# Designing a minibinder against a CRP/FNR regulator from Anaerosphaera

This site asks a binder to cover a long helical surface rich in methionine, phenylalanine and leucine, bordered by loops and strands that carry polar and charged groups. Burying the nonpolar surface is favorable, but any polar group buried with it needs a partner to replace the water it loses.

The target is an anaerobic regulatory protein of the CRP/FNR family of transcriptional regulators, from Anaerosphaera, and the sequence may cover only one domain. All structures and binding outcomes here come from computation, with no experimental measurement behind them.

Target sequence: MSKHLFPLNSFFPFWDKLSSNQQEILNSSISEKTFKKSTRLYSGDKECLGLILVRSGTIRAFIVSDSGREITLYRLLQGDICLFSAACIMNSIQFKINLEMEEDVETYILKPTPYEQLVAKSTLISNYTNEIMSSRFSEVMWTLEQILFKSMDSRIAQFLLEQSAMQDTDTLTLTHEQVAKNLGSAREVVTRLLKYFQEEKYVKLTRGKIELLNKRALNKLTE

Starting design: MSPEEKFEELLEEFEELAEGPDDPDDSIEVAKEYFKLFDRQIDLIIEVDDEIAEEEEKKKRKR

In silico complex, binder last:
């Protein structure tokens, strides 16, 4: 197999804009590490591993709930950087994220102290770090949104189908606040979920109206 | 505060944080705030999953 491993400079889209000193700091602060499939790492350990830069393979990031269920937050692929494995130097705040290698994974391990110093001195690196954090936060918010609204999507779908049957129409004159009041929910929650239904083509939303486009899909949510 | 209200609060704080720091020299403080928000996200996911598990147990009994 021709192996074109992901080099350090490919992790940073702005590599050529860094000074040669900054590039040298990054090059001298990494080590290569391979993790075998099924290896598990825990971000809550006292030993700080450092930033994990994924050169190849797939890492699953997940948490374990009090009920013992694994909840996958996101996956790290080639070119992705894990900041949580270096959280020990960023602050004393600790959270319980598990990393599982879903296949053999090739990485760079980047020492956190040199990286933190570069973040303090380079707006390119600091902005990039915040972009990574923002992207991870959004991925976890998506997971949370799916989990949070699981039963609510069933309840909204049931309500819309019941109203459609009662009124003998697929175009309901309902505001999002009226839907929320009927379900005992916050308007903002209903609005977000109805917009999700529109993105999936289950409904069409217009001012004061909700049109049911795919009753079969809505019925499946109620099952 | 309900889980739905906690979700909206997190989203609002994220949107403010994602706009970036008022002072460009505060970029590392923005990163620290993200870690605090992640802690709250994880706590909320666990809270919501526990509520779902309790609801699933109730449905098994009532059918």
């Amino acid at each position: 197999m021709s192996k074109h491993l992901f080099p350090l400079n490919s992790f940073f889209p702005f590599w050529d804009k860094l000074s040669s000193n900054q590039q040298e700091i990054l090059n001298s602060s990494i080590s290569e590490k391979t993790f075998k499939k099924s290896t598990r790492l825990y971000s809550g350990d006292k030993e700080c591993l450092g930033l994990i830069l994924v050169r190849s393979g797939t890492i699953r990031a997940f948490i374990v709930s009090d009920s013992g269920r694994e909840i996958t937050l996101y996956r790290l692929l080639q070119g992705d950087i894990c900041l949580f494995s270096a959280a020990c130097i960023m602050n004393s705040i600790q959270f319980k994220i598990n990393l599982e290698m879903e296949e053999d994974v090739e990485t760079y391990i980047l020492k956190p102290t040199p990286y933190e110093q570069l973040v303090a001195k380079s707006t390119l690196i600091s902005n990039y770090t915040n972009e990574i954090m923002s992207s991870r936060f959004s991925e976890v918010m998506w997971t949370l949104e799916q989990i949070l609204f699981k039963s609510m999507d069933s309840r909204i779908a049931q309500f819309l189908l019941e109203q459609s049957a009662m009124q003998d129409t697929d175009t309901l004159t309902l505001t999002h606040e009226q839907v929320a009041k009927n379900l005992g929910s916050a308007r903002e929650v209903v609005t977000r979920l109805l917009k999700y239904f529109q993105e999936e083509k289950y409904v069409k939303l217009t001012r004061g109206k909700i049109e049911l486009l795919n009753k079969r899909a809505l019925n499946k949510l109620t099952e | 505060m309900s889980p739905e209200e906690k979700f909206e609060e997190l989203l609002e704080e994220f949107e403010e944080l994602a706009e970036g720091p008022d002072d460009p020299d505060d970029s590392i403080e923005v990163a620290k705030e993200y870690f605090k928000l992640f802690d709250r996200q994880i706590d909320l996911i666990i809270e919501v999953d526990d509520e779902i598990a309790e609801e699933e147990e109730k449905k098994k009994r009532k059918r």

The binder has 63 residues and meets the target with two helices. Each mutant is built on the current lead, initially the starting design, and compared with it. In what follows, residues numbered 60 or lower are the binder's, and all higher numbers are the target's.

## L10V, F14N and I45W

Binder Leu10 rests on target Met141, Phe14 on Ser134 and Phe137, and Ile45 on Ile63, Ile71 and Leu144. The mutant underperforms in silico by a wide margin and yields no reliable pose. Trimming two hydrophobic contacts while enlarging a third may spoil the fit of both helices.

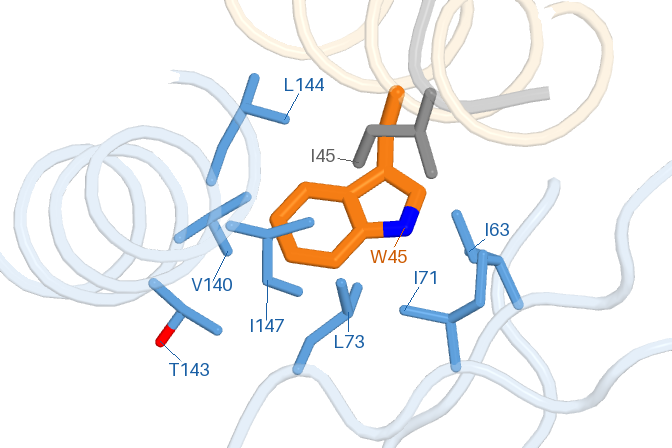
I45W is shown near target Ile63, Ile71 and Leu144, with the old side chain gray, the new one orange and target residues blue. These views use one predicted model apiece and draw its polar contacts as dashes; a bond that most other predictions lack is treated as absent in the text.

## S27L, Q41P, D50H and I52Y

Binder Gln41 lies against target Phe137, Val140 and Met141 and hydrogen-bonds to the Phe137 backbone. Asp50 sits near the like-charged Asp66, while Ser27 and Ile52 only graze the target. In silico, this combination underperforms badly, and its placement is uncertain. Proline is a natural suspect, since it disrupts helices and cannot donate glutamine's hydrogen bond.

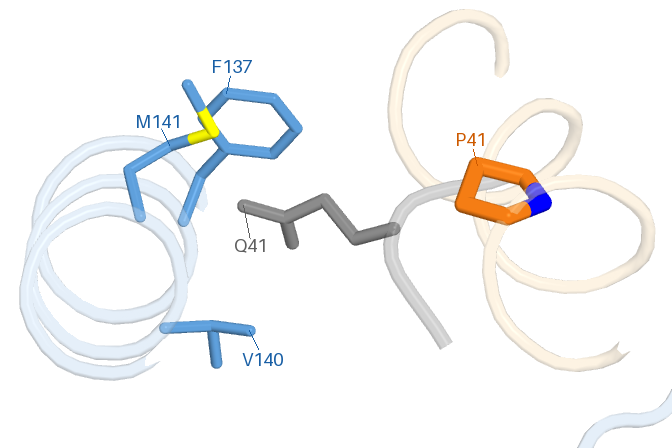
Q41P is laid onto the earlier design's pose, beside target Phe137, Val140 and Met141.

## L37F, Q41F and D49Y

Binder Leu37 and Gln41 both touch target Phe137. Asp49 hydrogen-bonds to Ser65 and Ser67 and forms a salt bridge with Arg69. The mutant falls far short of the current lead in silico. Phe37 keeps its contact, Phe41 trades Phe137 and Val140 for Leu144, and Tyr49 turns toward Ile147, Arg155 and Leu183. Losing the Gln41 hydrogen bond and crowding the central helix may both contribute.

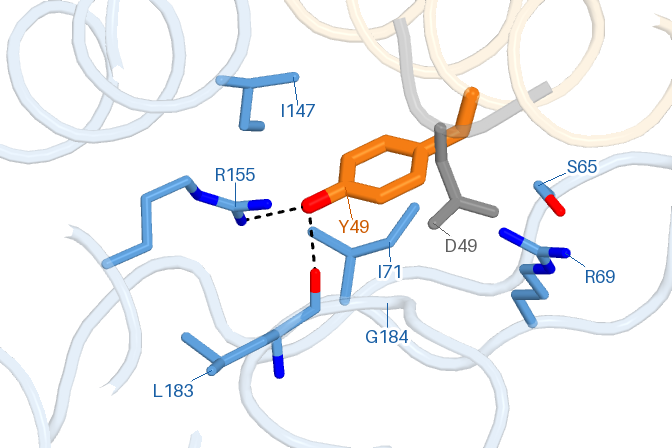
D49Y is shown with target Ser65, Arg69, Ile147, Arg155 and Leu183.

## A31T, Y34F, F38Y and I46L

Binder Phe38 sits among target Phe84, Phe95, Met133, Arg136 and Phe137, and Tyr34 covers Met133 and Ser134. Ala31 and Ile46 make only glancing contact. The result underperforms in silico. Tyr38 keeps the same neighbors and adds backbone hydrogen bonds, and the other new residues all pack, but Asp49 loses its bond to Ser67. Burying a hydroxyl at position 38 may cost more than its bonds repay.

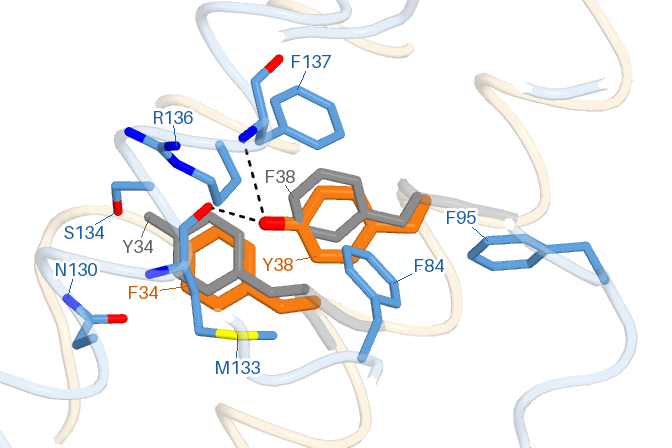
F38Y and Y34F are shown among target Phe84, Phe95, Met133, Ser134 and Phe137.

## E8D, L10W and L37V

Binder Glu8 brushes target Arg192, Leu10 touches Met141, and Leu37 touches Phe137. The mutant underperforms heavily in silico, with no dependable binding mode. Tryptophan may be too large at position 10, and valine is shorter than leucine and less suited to a helix.

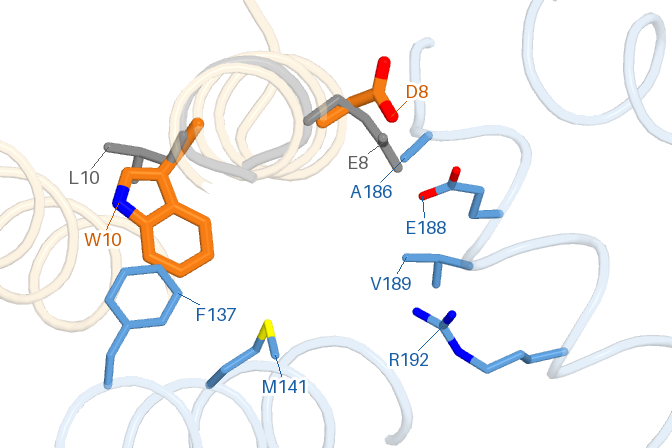
L10W and E8D are shown with target Phe137, Met141 and Arg192.

## L11T, F38E, D50V and E56R

Binder Leu11 contacts target Met141, Phe38 fills the pocket by Phe84 and Phe95, Asp50 neighbors Asp66, and Glu56 pairs with Arg69. This set also underperforms severely in silico and has no convincing pose. Placing a carboxylate in a largely nonpolar pocket is probably costly, and the charge reversal near Arg69 could add repulsion.

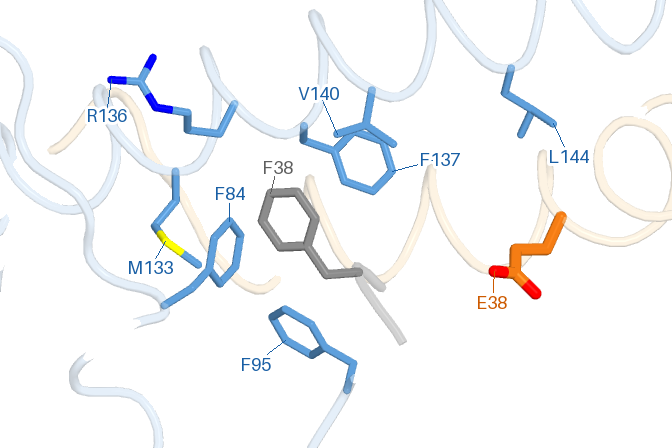
F38E is laid onto the earlier design's pose, among target Phe84, Phe95, Met133 and Phe137.

## E8R, K36W and F38L

Binder Glu8 skims target Arg192, Lys36 leans on Ile93, and Phe38 spans the pocket from Phe84 to Phe137. The mutant underperforms the current lead in silico. Arg8 finds no lasting partner, and Trp36 stays on Ile93. Leu38 reaches Ile97 and Val140 but leaves Met133, Arg136 and Phe137, suggesting that this pocket needs an aromatic ring's reach as well as hydrophobicity.

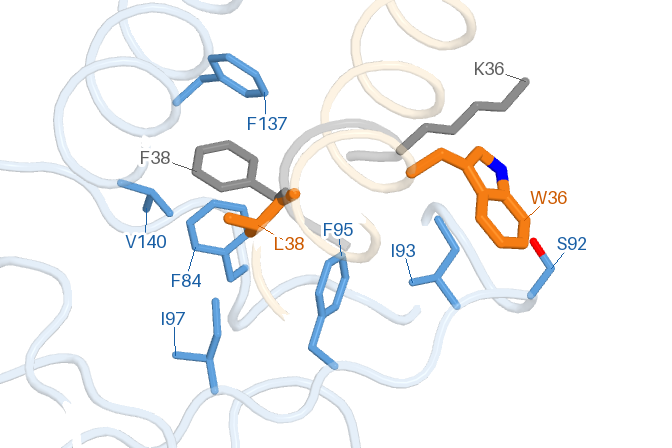
F38L and K36W are shown with target Phe84, Ile93, Phe95, Ile97 and Val140.

## I45W, I52W and E56Y

Binder Ile45 nestles among target Ile63, Ile71 and Leu144, Ile52 grazes Arg69 and Ile147, and Glu56 bridges to Arg69. A large loss follows in silico. Trp45 extends to Val140, Thr143 and Ile147, and Trp52 reaches Met152 and Val189, but the Glu56 salt bridge and the Asp49 bond to Ser67 disappear. The added bulk may push the helix off its seat.

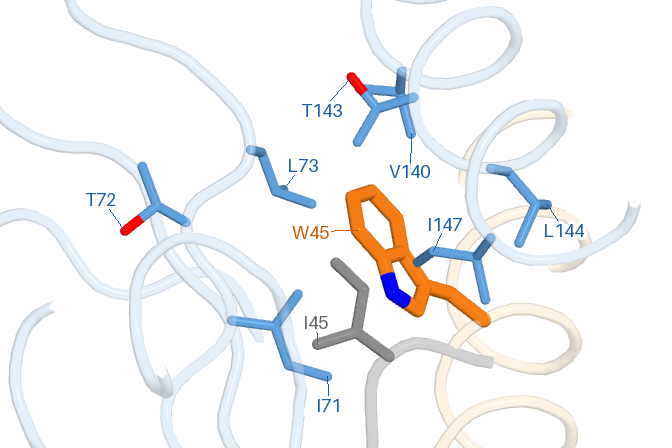
I45W is shown among target Ile71, Val140, Thr143, Leu144 and Ile147.

## P3I, E4N, F38D and Q41V

Binder Pro3 lightly touches target Leu148, and Glu4 lies on Leu148, Phe149 and Val189. Phe38 and Gln41 flank Phe137. In silico, the mutant underperforms. Asn4 moves to Ser185 and Ala186, Asp38 retains only Phe137, and Val41 packs without the hydrogen bond. The poorly filled pocket is a likely cause.

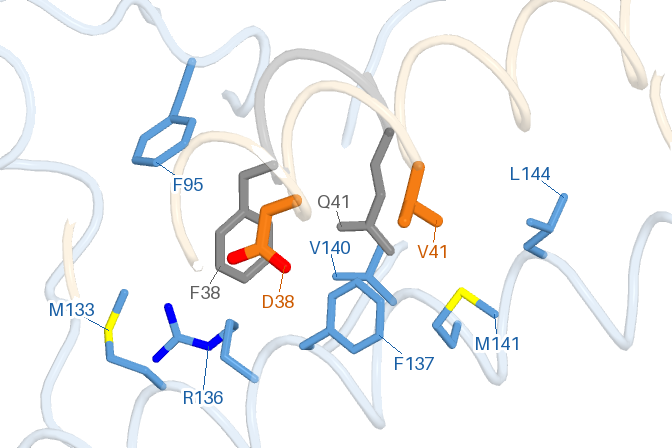
Q41V and F38D are shown with target Phe95, Phe137, Val140 and Met141.

## F7D, L37A and L44Y

Binder Phe7 covers target Met141, Leu144, Glu145, Leu148 and Phe149, while Leu37 meets Phe137 and Leu44 meets Leu144. The mutant underperforms sharply in silico, and no pose can be trusted. Aspartate at position 7 would remove a broad nonpolar contact and put a negative charge near Glu145, although the other mutations may also hurt.

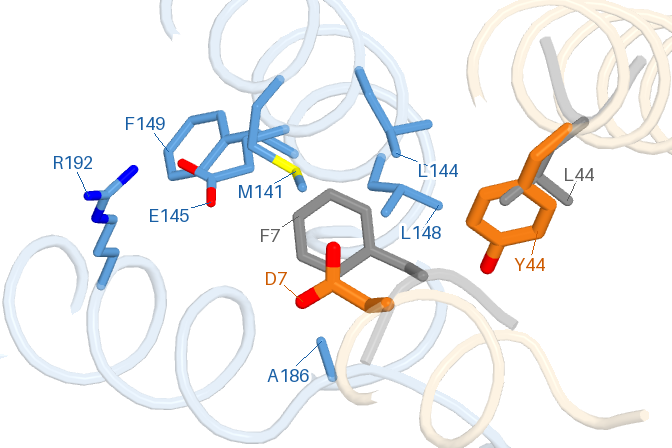
F7D and L44Y are shown with target Met141, Leu144, Glu145, Leu148 and Phe149.

## L10F, F35Y and I45V

Binder Leu10 touches target Met141, Phe35 lies among Phe84, Ala87, Met90, Phe95 and Met133, and Ile45 sits by Ile63, Ile71 and Leu144. Together, these mutations underperform by a large margin in silico. Phe10 and Val45 keep their partners, Tyr35 exchanges Phe84 for Asn91, and Leu11 leaves Met141. Such small contact changes do not explain so large a drop.

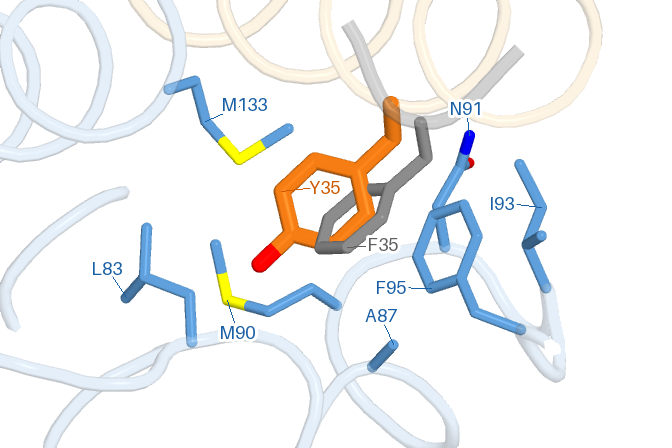
F35Y is shown with target Ala87, Met90, Asn91, Phe95 and Met133.

## L11V, I28V and Q41W

Binder Leu11 rests on target Met141, Ile28 rests on Glu116 and Val119, and Gln41 bonds to the Phe137 backbone. The mutant underperforms in silico. Val11 keeps Met141, Val28 shifts to Ala120, and Trp41 adds Leu144 but lacks the hydrogen bond. Extra packing at position 41 may be a poor substitute for that bond.

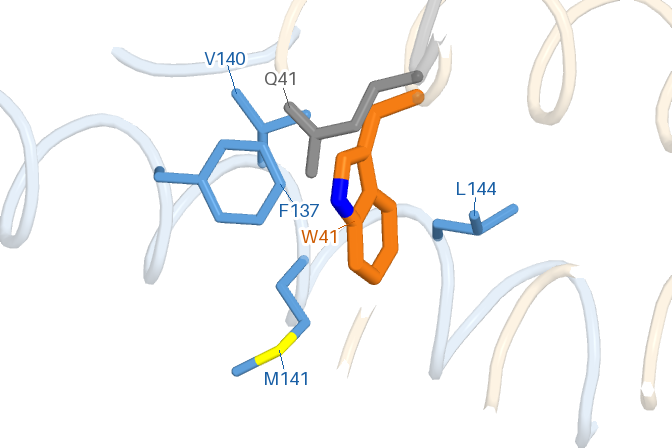
Q41W is shown against target Phe137, Val140, Met141 and Leu144.

## A31L, D49H and K60Y

Binder Ala31 scarcely reaches target Met90, Asn130 and Met133. Asp49 engages Ser65, Ser67 and Arg69, and Lys60 has no stable contact. This mutant outperforms in silico and becomes the current lead, carrying all three mutations forward.

Leu31 packs against Met90 and Thr129. His49 bonds to the Leu183 backbone, while Asp50 takes over hydrogen bonding at Ser65 and Ser67. Tyr60 lies on Met152, Val189 and Leu193, with a backbone hydrogen bond to Arg192. The gain may come from engaging underused surface at both ends of the helix, though no mutation can be credited alone.

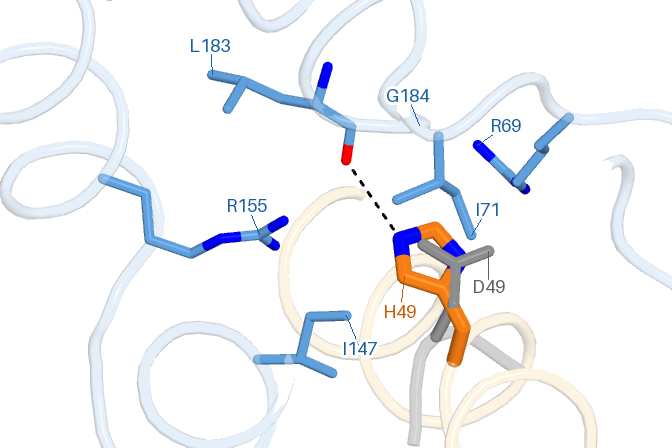
D49H is shown with the old binder laid onto the new pose, near target Arg69, Ile71, Ile147, Leu183 and Gly184.

## L11S, I28L, L44A and I52L

In the current lead, binder Leu11 only grazes target Met141. Ile28 contacts Glu116 and Val119, Leu44 contacts Leu144, and Ile52 contacts Ile147 and Leu148. The mutant underperforms in silico. Both new leucines keep their partners and Ser11 stays marginal, but Ala44 hardly reaches Leu144. A gap there is a plausible cause.

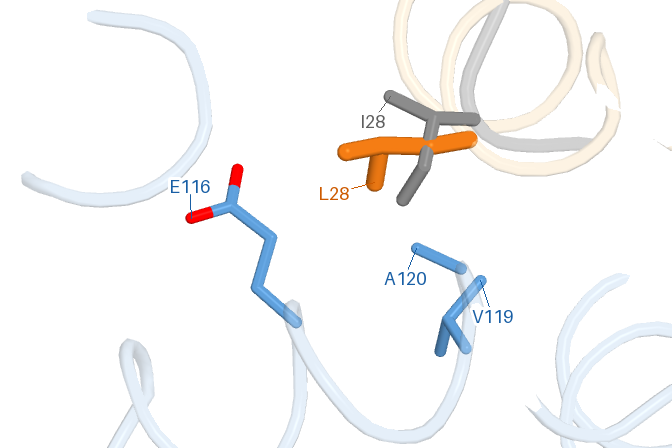
I28L is shown beside target Glu116, Val119 and Ala120.

## E4I, S27Q, I28K and K32Y

Binder Glu4 touches target Phe149, Ser27 bonds to Ser126, Ile28 lies on Glu116 and Val119, and Lys32 brushes Met90. The mutant roughly matches the current lead in silico and is not kept. Gln27 bonds to Asn130, Lys28 pairs with Glu116, and Tyr32 packs on Met90, while Phe38 loses Phe137. Gains at the rim may offset losses, or simply matter little.

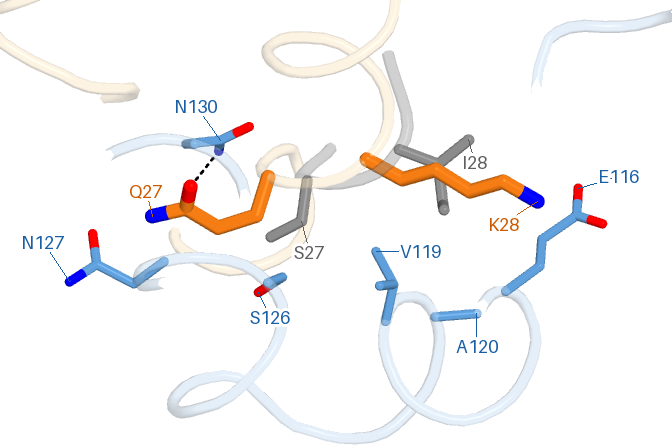
S27Q and I28K are shown with target Glu116, Val119, Ser126 and Asn130.

## E4R, L11Q and F35M

Binder Glu4 meets target Phe149, Leu11 skims Met141, and Phe35 contacts Phe84, Met90, Ile93, Phe95 and Met133. Performance in silico is essentially unchanged, so the current lead stays. Arg4 keeps Phe149, Gln11 packs on Met141, and Met35 retains only Met90 and Ile93. The ring at position 35 appears dispensable in this background.

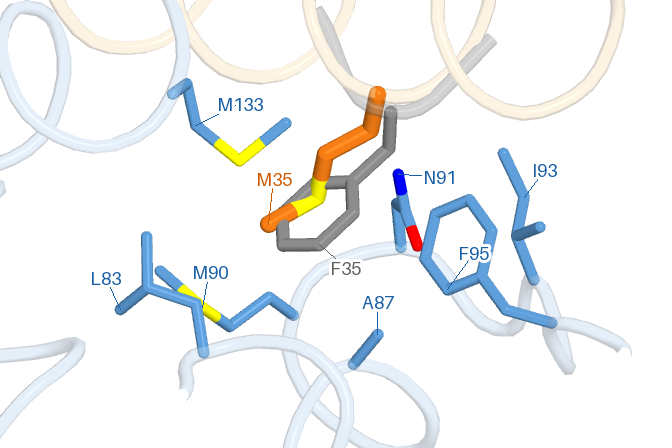
F35M is shown with target Met90, Ile93, Phe95 and Met133.

## F14T, S27Y and L37W

Binder Phe14 covers target Ser134 and Phe137, Ser27 bonds to Ser126, and Leu37 touches Phe137. This combination underperforms in silico. Thr14 loses Ser134, and Tyr27 packs without the hydrogen bond. Trp37 stays on Phe137, but Phe38 loses Arg136 and Phe137, so the packing around that target ring is probably disturbed.

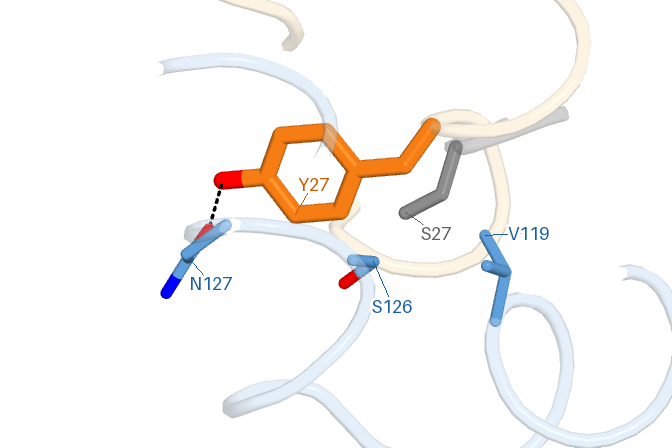
S27Y is shown beside target Val119, Ser126 and Asn127.

## L11K, F35Q, H49N and E57G

Binder Leu11 sits at the edge of target Met141, and Phe35 lies by Met90, Ile93 and Phe95. His49 bonds to the Leu183 backbone, and Glu57 pairs with Arg69 and bonds to the Ala186 backbone. The mutant outperforms the current lead in silico, and all four mutations are kept.

Gln35 hydrogen-bonds to the backbone of Asn91, Ser92 and Ile93, and Asp39 gains a bond to the Phe95 backbone. Asn49 bonds to the Gly184 backbone, while Lys11 and Gly57 make little contact. Pairing amide side chains with loop backbone may outweigh the lost salt bridge, though the individual effects cannot be separated.

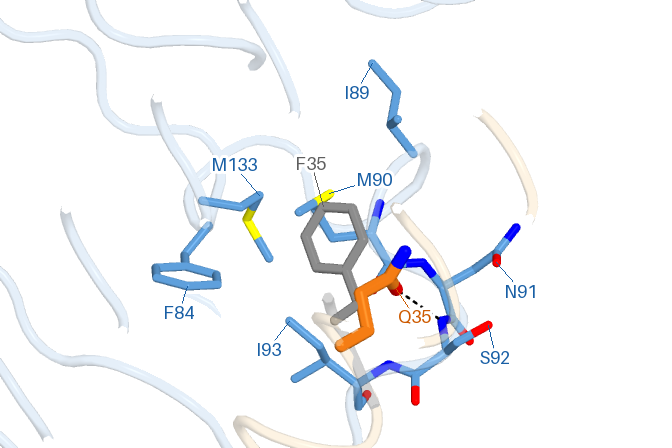
F35Q is shown with target Met90, Asn91, Ser92 and Ile93.

## The final design

This last mutant is the best overall and outperforms the starting design in silico, with a confidently predicted interface. It differs from the start by L11K, A31L, F35Q, D49N, E57G and K60Y.

Final design: MSPEEKFEELKEEFEELAEGPDDPDDSIEVLKEYQKLFDRQIDLIIEVNDEIAEEEGKKYRKR

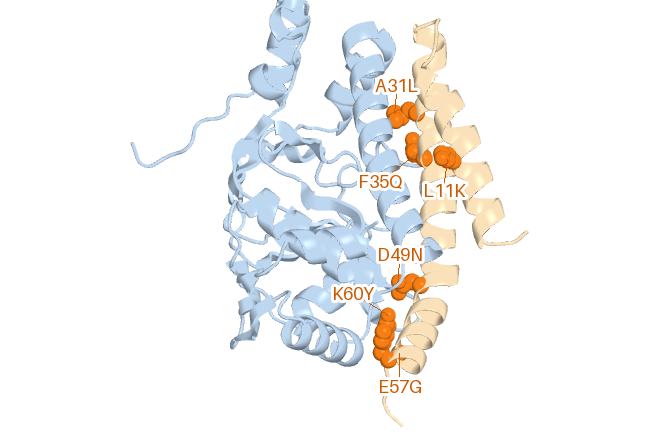
The final complex is shown with the target pale blue, the binder pale orange and the side chains that differ from the start as orange spheres.

## What this target wants from a binder

The predictions favor a closely fitted hydrophobic center along target Met133 to Phe149. Binder Phe38 fills the pocket by Phe84 and Phe95, and Phe7 and Phe14 cover the target helix. Medium-sized aliphatic side chains suit positions 10, 37, 44 and 45, and Gln41 supplies a hydrogen bond to the Phe137 backbone. Every mutant altering one of these positions underperforms in silico, although always with other mutations present.

Around that center, the predictions favor leucine at position 31, tyrosine at 60 near target Arg192, and side chains that bond to loop backbone: glutamine at 35, and asparagine or histidine at 49. Asp50 complements target Ser65 and Ser67, while positions 4 and 11 appear tolerant.

The predictions disfavor acidic residues at positions 7 and 38, proline within the second helix, large aromatics at 10, 37, 41, 44 and 45, and trimming the central hydrophobic side chains. Added bulk seems useful only where the target leaves room for it.